# Designing a nanobody against a Sphingomonas DUF3833 protein

The target is a DUF3833 family protein from Sphingomonas.

Target sequence: MRLAPAALGALVLAATPAAAAFNPVEFFRGRTHGEGTLKIIFQSTKTMSVDSEGSTEKDGTLLLKQVIHEPSKPPRVRYWRMRQTGSHSFAGTLTDAAGPVRVDVNGDEVRIRYTATNNLDFDQLLTPQGPDRVHNVMKIKRFGFTVAHYDEFIRKLD

Starting nanobody, numbered sequentially along the chain: EVQLVESGGRLVRTGGSLRLSCAASGFTFRNYLAGWFRQAPGKEREVVAAILVSLGSTTHASFVKGRFTISRDNAKNTVYLQMNSLKPEDTAVYYCAAEDLTKFSVFPTLAYWGQGTQVTVSS

Here is the predicted structure of the unmutated complex.
Amino acid sequence: MRLAPAALGALVLAATPAAAAFNPVEFFRGRTHGEGTLKIIFQSTKTMSVDSEGSTEKDGTLLLKQVIHEPSKPPRVRYWRMRQTGSHSFAGTLTDAAGPVRVDVNGDEVRIRYTATNNLDFDQLLTPQGPDRVHNVMKIKRFGFTVAHYDEFIRKLD
Amino acid sequence: EVQLVESGGRLVRTGGSLRLSCAASGFTFRNYLAGWFRQAPGKEREVVAAILVSLGSTTHASFVKGRFTISRDNAKNTVYLQMNSLKPEDTAVYYCAAEDLTKFSVFPTLAYWGQGTQVTVSS
């Protein structure tokens, strides 16, 4: 190519699409594994892990089974359903949620907020860290007061 | 026996002030998250304010915007809600709730609740 380095750079700048926005429906399809720390105020930090398996239902909805491992407790199972409703919008449900799950997309970050059936409010932020890794930071609120934080790194296994 | 008893609810005029009290018995508030909630007829219960009793840190709902203040008196084992500039929309049953944060779990725990005290704000 006879073009100067600037022309080659311009082709790269003009032709390279922005990195695809993080899509949680696609990321969680198949198996994922998360490891994280739970800090509840006035308690010592606990380690947790989450094994997840996502499948696609007939209407394109992600059905995500999560198996949550807490120290000294039996594993706990919960299910997400999440459907893409537009290029930058999602709708979802969670078996632990008492009401609507709110999903807000800002660039490649996905914020998920819900109230659980035990009246805890969850506010989690998913940030991609490459095609196979997501950072999940979660605030857990009681009476509007943040009482716990959960910090998790999730890796695709498939 | 663990109890929370609210008191101080009454009829007041618009613009008036009122202080609610929540006295605890059978436990000490020290390591608790305490809060005030309200419920108008036909509406869902909503959080008004909360206090982390040992540290004194507080939160307040935006709809009270500087009109209400939660506080505590550890010597009396009591949490208060000071309500100023009252409006008719503040009419509700006010409930106190508390939860022991040293035993807190993200999955099963329920707060202790009082039976409520009526606040009525007339125009």

All structures and outcomes here are computed, with each effect inferred by comparing predicted interfaces rather than measured.

## Trial 1: L52F, T59S, F107W

Problem: The starting nanobody is our template. Its CDR2 residues L52 and T59 rest on target F145, and F107 in CDR3 lies against target R76. What do L52F, T59S and F107W together do to complex formation?

Solution: They are predicted to leave it about the same, so the template stays. F52 adds target I41 and V147, S59 keeps target F145, and W107 adds target D96, A116 and N118. Contacts shift elsewhere too, so gains and losses may cancel.

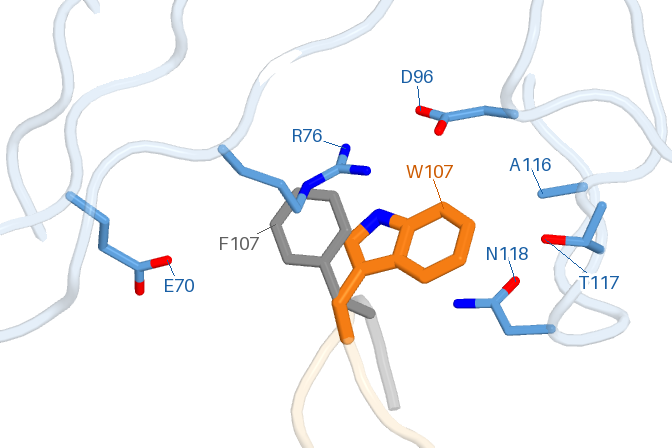
F107W near target R76, D96, A116 and N118, with the old side chain gray, the new one orange and target residues blue. These views use one predicted model apiece and draw its polar contacts as dashes; the text follows the consensus of the predictions, so the two can differ.

## Trial 2: F104L

Problem: In CDR3, F104 sits among target I40, L120, R142 and V147, and its backbone hydrogen-bonds to target Q43. Is binding impaired by F104L?

Solution: Yes, predicted binding is impaired, and F104 stays. Leucine keeps the backbone bond and target I40 and V147, but misses L120 and R142. Although hydrophobic, it is probably too small to span this patch.

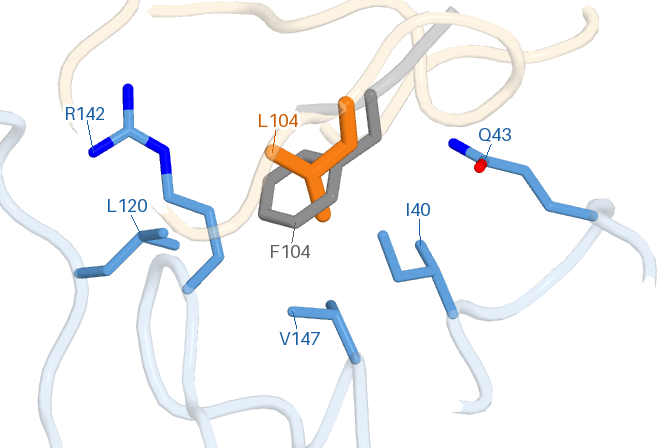
F104L among target I40, Q43, L120, R142 and V147.

## Trial 3: L52I

Problem: Binder L52 leans on target F145. Is the isomeric swap L52I worth making?

Solution: Probably, yes. A gain in binding is predicted, and L52I enters the template. I52 touches target F42 as well as F145, and binder N31 also meets F42. Moving the branch closer to the backbone seems to fit these rings better.

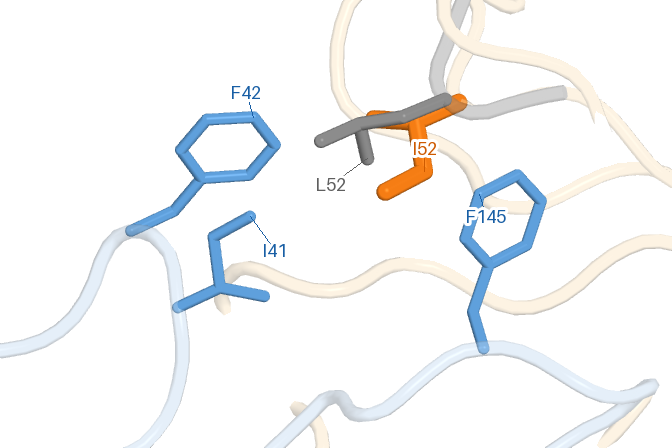
L52I beside target I41, F42 and F145.

## Trial 4: E99W

Problem: E99 in CDR3 forms a salt bridge with target R142. Does E99W make the nanobody bind better?

Solution: No, it is predicted to bind worse, so E99 remains. Tryptophan lies against target R142 and F143 but cannot pair with the charge. Binder N31, A50 and A97 also lose contacts with target phenylalanines. The new packing apparently cannot repay these losses.

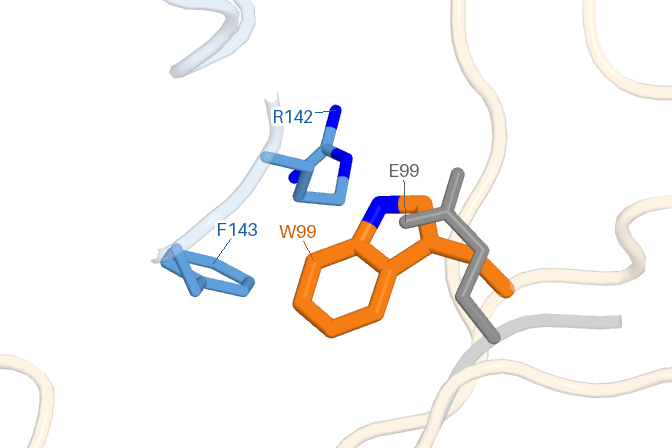
E99W beside target R142 and F143.

## Trial 5: T102V, K103E, T109N

Problem: In CDR3, the T102 backbone bonds to target Q43, which K103 only brushes, while T109 grazes target N118, L120 and R142. With T102V, K103E and T109N, is the complex more or less stable?

Solution: Less stable, by prediction, and the template is unchanged. V102 keeps the backbone bond, E103 remains marginal, and N109 makes no lasting contact. These small differences neither explain the decline nor single out a mutation.

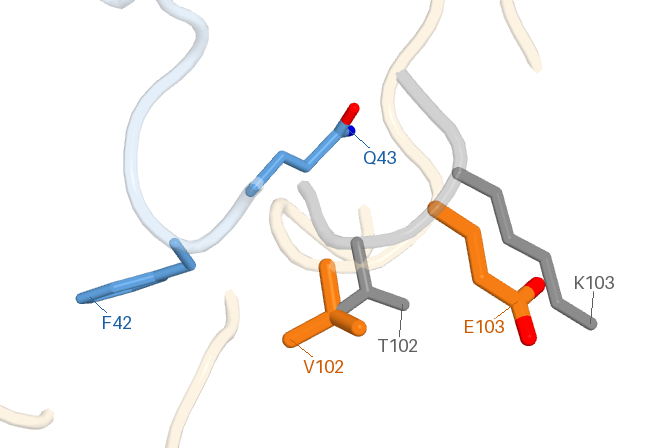
T102V and K103E near target F42 and Q43.

## Trial 6: S57M, F104E, V106N

Problem: S57 in CDR2 touches target F145. In CDR3, F104 covers its hydrophobic patch, and V106 contacts target L38, L120 and I140, with a backbone bond to N118. How do S57M, F104E and V106N affect complex formation?

Solution: It is predicted to be strongly disfavoured, and none is kept. M57 only skims target F145, E104 loses the patch, and N106 trades its contacts for target I40. Putting polar groups on a greasy surface is the likely cost, though the effects are not separated.

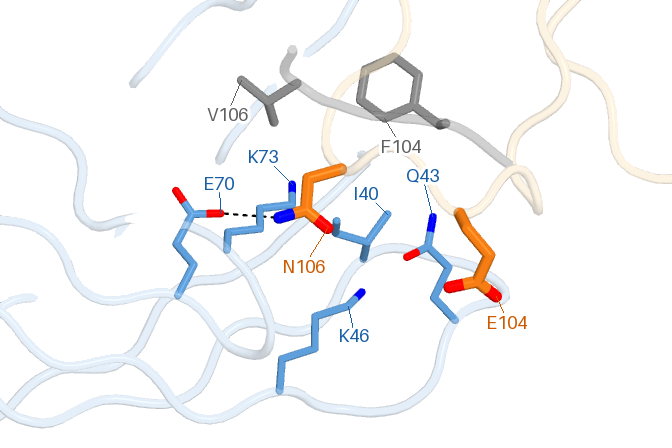
F104E and V106N near target I40, Q43 and K73, with the old binder laid onto the new pose.

## Trial 7: S105D, V106I, T109N

Problem: In CDR3, S105 hydrogen-bonds to target K73, V106 rests on target L38, L120 and I140, and T109 is peripheral. Is binding impaired by S105D, V106I and T109N?

Solution: Not at all; predicted binding is enhanced, and all three join the template. D105 forms a salt bridge with target K73, despite the like charge of target E70 nearby. I106 keeps target L38, I140 and the backbone bond to N118, while N109 stays peripheral. The charge pair is a plausible contributor, but it is not tested alone.

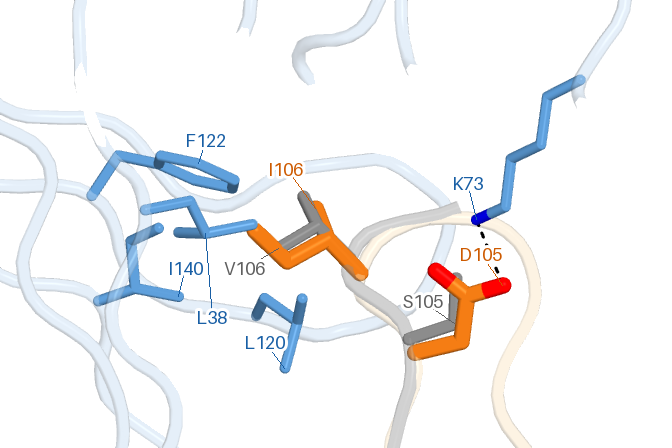
V106I and S105D with target L38, K73, L120 and I140.

## Trial 8: T102I, F104N, D105E

Problem: Binder T102 grazes target F42 and Q43, F104 occupies its patch, and D105 pairs with target K73. Are T102I, F104N and D105E worth making?

Solution: Probably not; binding is predicted to fall sharply, so the template stands. E105 preserves the salt bridge, but N104 retains only a faint touch on target Q43. Losing the ring is the likeliest cause, in line with F104L.

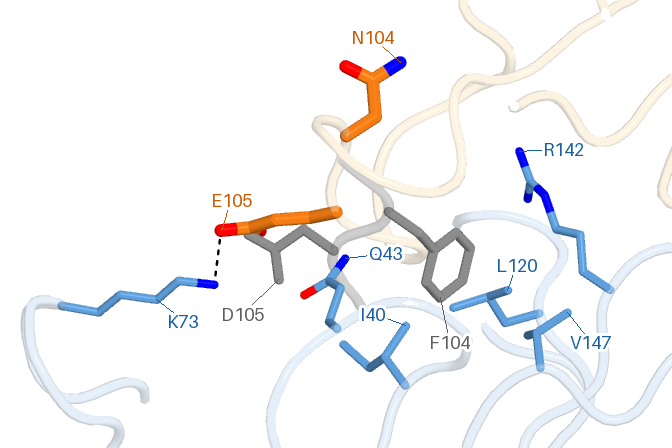
F104N and D105E with target I40, Q43, K73 and L120.

## Trial 9: F104Q

Problem: Binder F104 spans target I40, L120, R142 and V147. Does F104Q, on its own, improve binding?

Solution: No, modelled binding is far worse, and F104 is retained. Glutamine holds the backbone bond to target Q43 but packs only against I40, and binder L101 loses target V147. The bond alone seems insufficient without a broad nonpolar side chain.

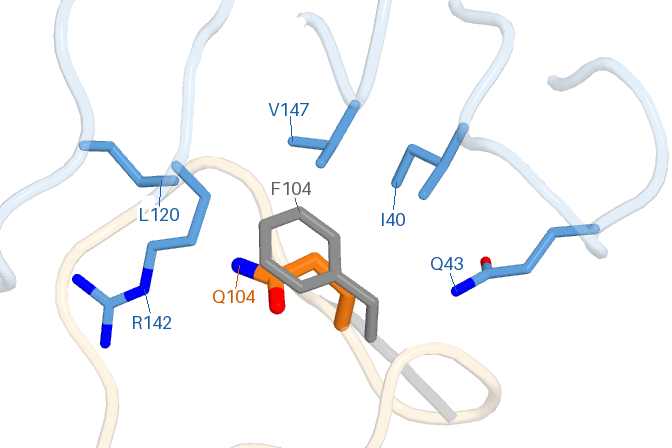
F104Q among target I40, Q43, L120, R142 and V147.

## Trial 10: N31S, I51M, N109R

Problem: N31 in CDR1 rests on target F42, I51 in CDR2 skims target F145, and N109 grazes target N118, L120 and R142. Do N31S, I51M and N109R make the complex more or less stable?

Solution: It is expected to be less stable, and the set is dropped. S31 hardly reaches target F42, M51 stays marginal, and R109 brushes only target N118. Looser packing on F42 may matter, as may a positive charge near target R142.

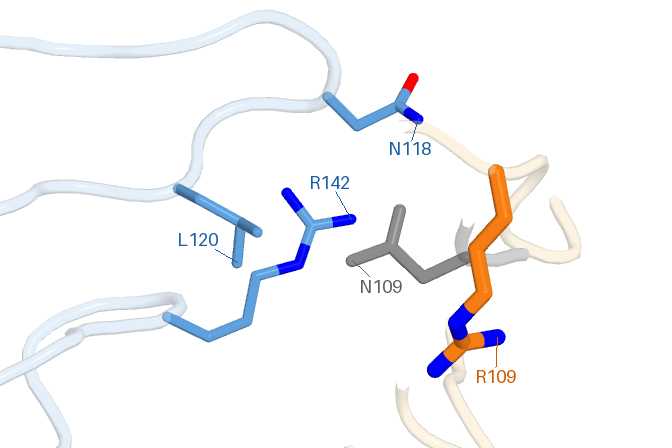
N109R near target N118, L120 and R142.

## Trial 11: I52L

Problem: Binder I52 contacts target F42 and F145. With CDR3 now altered, what does the reversal I52L do to complex formation?

Solution: It is predicted to be disfavoured, so I52 stays. Leucine touches only target F145, and binder L55 also loses target F42. Isoleucine is thus preferred in two backgrounds, probably because its shape helps the binder close around F42.

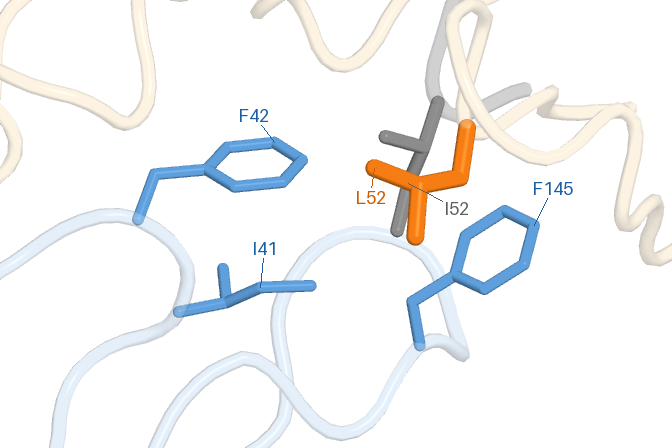
I52L beside target I41, F42 and F145.

## Trial 12: F104L

Problem: Binder F104, now followed by D105 and I106, still contacts target I40, L120, R142 and V147. Does F104L impair binding in this template?

Solution: Yes, severely, according to the prediction, and it is not adopted. Leucine again misses target L120 and R142, and binder A97 loses target F143. The intervening mutations apparently cannot replace the ring's reach.

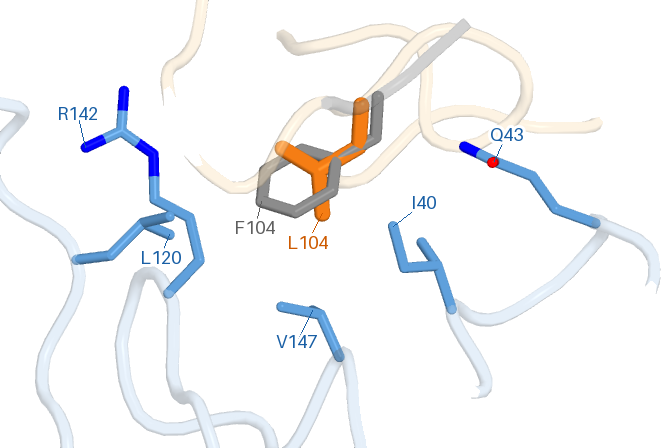
F104L with target I40, Q43, L120, R142 and V147.

## Trial 13: P108E

Problem: P108 in CDR3 has no consistent contact with the target. Is P108E worth making?

Solution: Probably, yes. A large gain in binding is predicted, and P108E enters the template. The E108 backbone hydrogen-bonds to target N118 and R142, binder N109 settles against both, and I106 reaches target M48. Proline restricts the backbone and lacks an amide hydrogen, so removing it may let the loop seat more closely. Whether glutamate's charge also helps is untested.

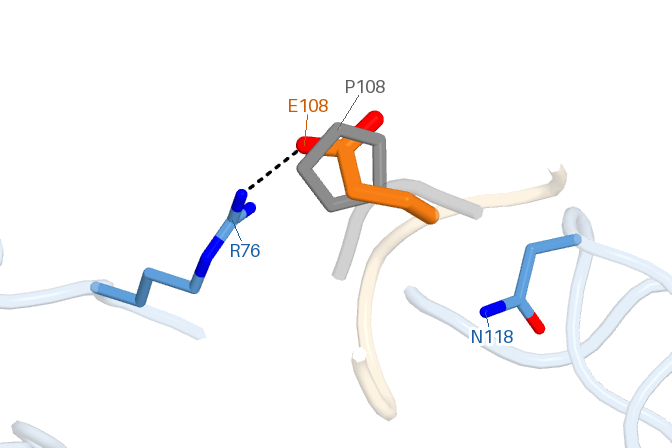
P108E near target R76 and N118.

## Trial 14: A50V

Problem: A50 in CDR2 lies against target F143 and F145. Does A50V make the nanobody bind better?

Solution: No, computed binding is worse, and A50 remains. Valine touches both rings, but binder L33 and A97 lose target F143, and F104 loses target R142. The extra bulk probably wedges apart a snug fit.

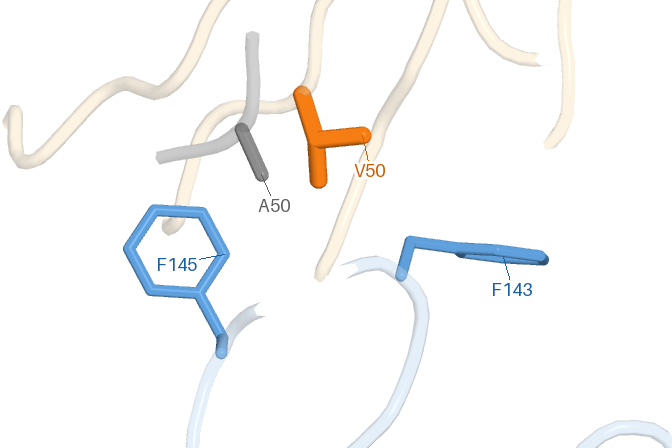
A50V against target F143 and F145.

## Trial 15: T102N

Problem: Binder T102 hydrogen-bonds through its backbone to target Q43. With T102N, is the complex more or less stable?

Solution: About equally stable in the prediction, so the template keeps T102. N102 makes the same bond, presumably because it does not involve the side chain.

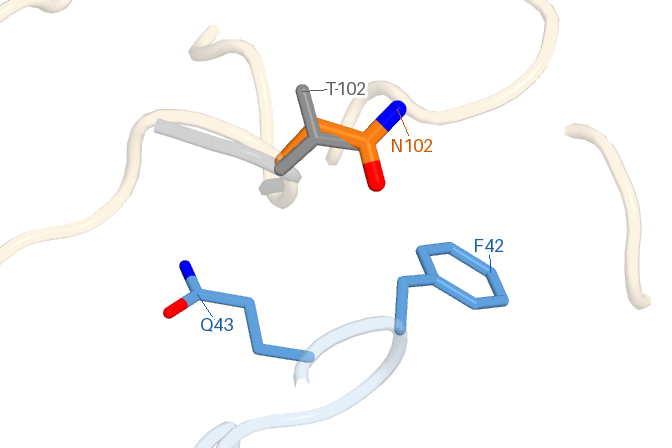
T102N near target F42 and Q43.

## Trial 16: T102D

Problem: T102D puts a negative charge at the same binder position, next to target Q43. What happens to complex formation?

Solution: It is predicted to be essentially unaffected, and T102 again stays. The backbone bond persists with D102, suggesting that this position accepts small polar side chains, neutral or acidic.

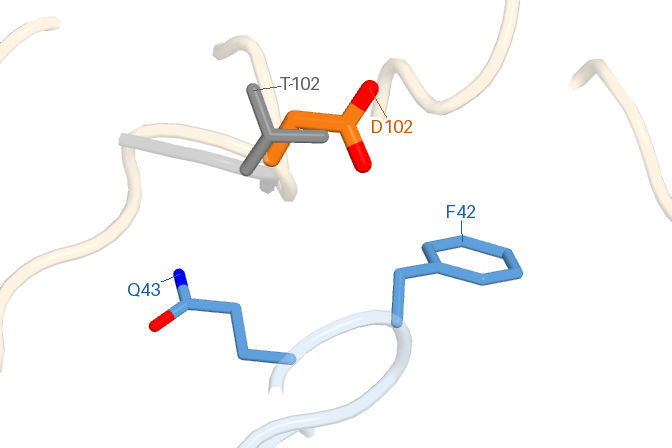
T102D near target F42 and Q43.

## Trial 17: S57N, I106F, N109L

Problem: Binder S57 touches target F145, and I106 touches target L38 and M48. N109 lies against target N118 and R142, hydrogen-bonding to the N118 backbone. Is binding impaired by S57N, I106F and N109L?

Solution: Yes, a large loss is predicted, and the template holds. N57 keeps its contact, and F106 spreads over target L38, I40, L120, I140 and A148. However, L109 cannot make asparagine's hydrogen bond, binder E108 loses its backbone bonds, and F107 leaves target I68. Added hydrophobic bulk may unseat the loop, though no single mutation can be blamed.

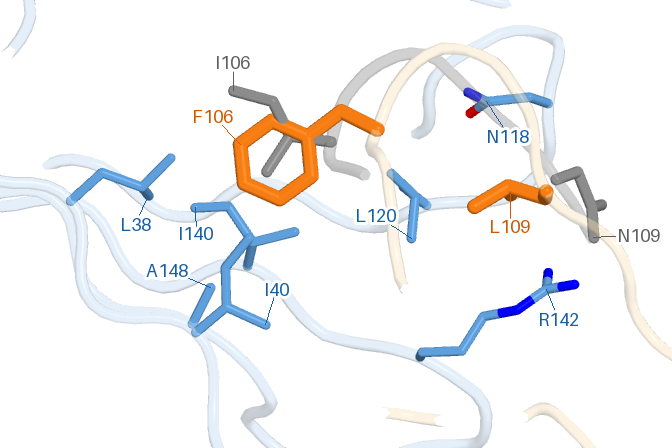
I106F and N109L with target L38, N118, L120, I140 and R142.

## Trial 18: N31W, F104S, N109Q

Problem: Binder N31 meets target F42, F104 fills its patch, and N109 bonds to the backbone of target N118. Are N31W, F104S and N109Q worth making?

Solution: Probably not; predicted binding drops steeply, and they are discarded. W31 still touches target F42, but S104 keeps only its backbone bond, and both Q109 and binder E108 lack the bonds to target N118. The missing ring and a loosened loop probably both contribute.

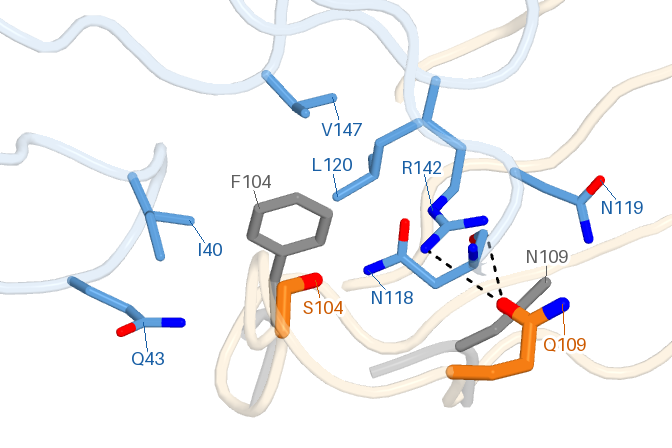
F104S and N109Q with target I40, Q43, N118, L120 and R142.

## What this target wants from a binder

The best design carries L52I, S105D, V106I, P108E and T109N. It is predicted to bind far better than the starting nanobody, with a confidently modelled interface.

Final sequence: EVQLVESGGRLVRTGGSLRLSCAASGFTFRNYLAGWFRQAPGKEREVVAAIIVSLGSTTHASFVKGRFTISRDNAKNTVYLQMNSLKPEDTAVYYCAAEDLTKFDIFENLAYWGQGTQVTVSS

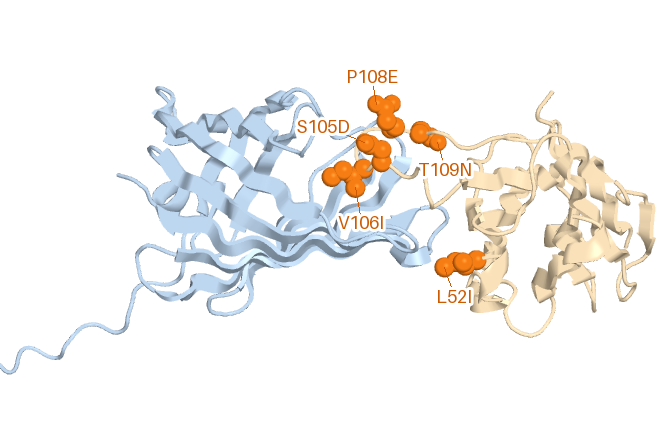
The final complex, with the target pale blue, the binder pale orange and side chains that differ from the start as orange spheres.

The predictions most consistently favour phenylalanine at binder position 104, spanning target I40, L120, R142 and V147. Every design with a smaller or polar residue there fares worse. Around target F42, F143 and F145, shape appears to count for more than bulk: isoleucine is favoured over leucine at binder position 52, and alanine over valine at 50.

The favoured polar contacts are binder E99 paired with target R142 and, on evidence from combined mutations only, D105 paired with target K73. Glutamate in place of proline at 108 gives the largest predicted gain, with binder I106, E108 and N109 all hydrogen-bonded to target N118. Binder position 102 interacts through its backbone and accepts threonine, asparagine or aspartate.

The predictions argue against removing the ring at 104, trading the charge at 99 for bulk, crowding position 50, or adding hydrophobic contacts at 106 and 109 at the expense of the loop's hydrogen bonds.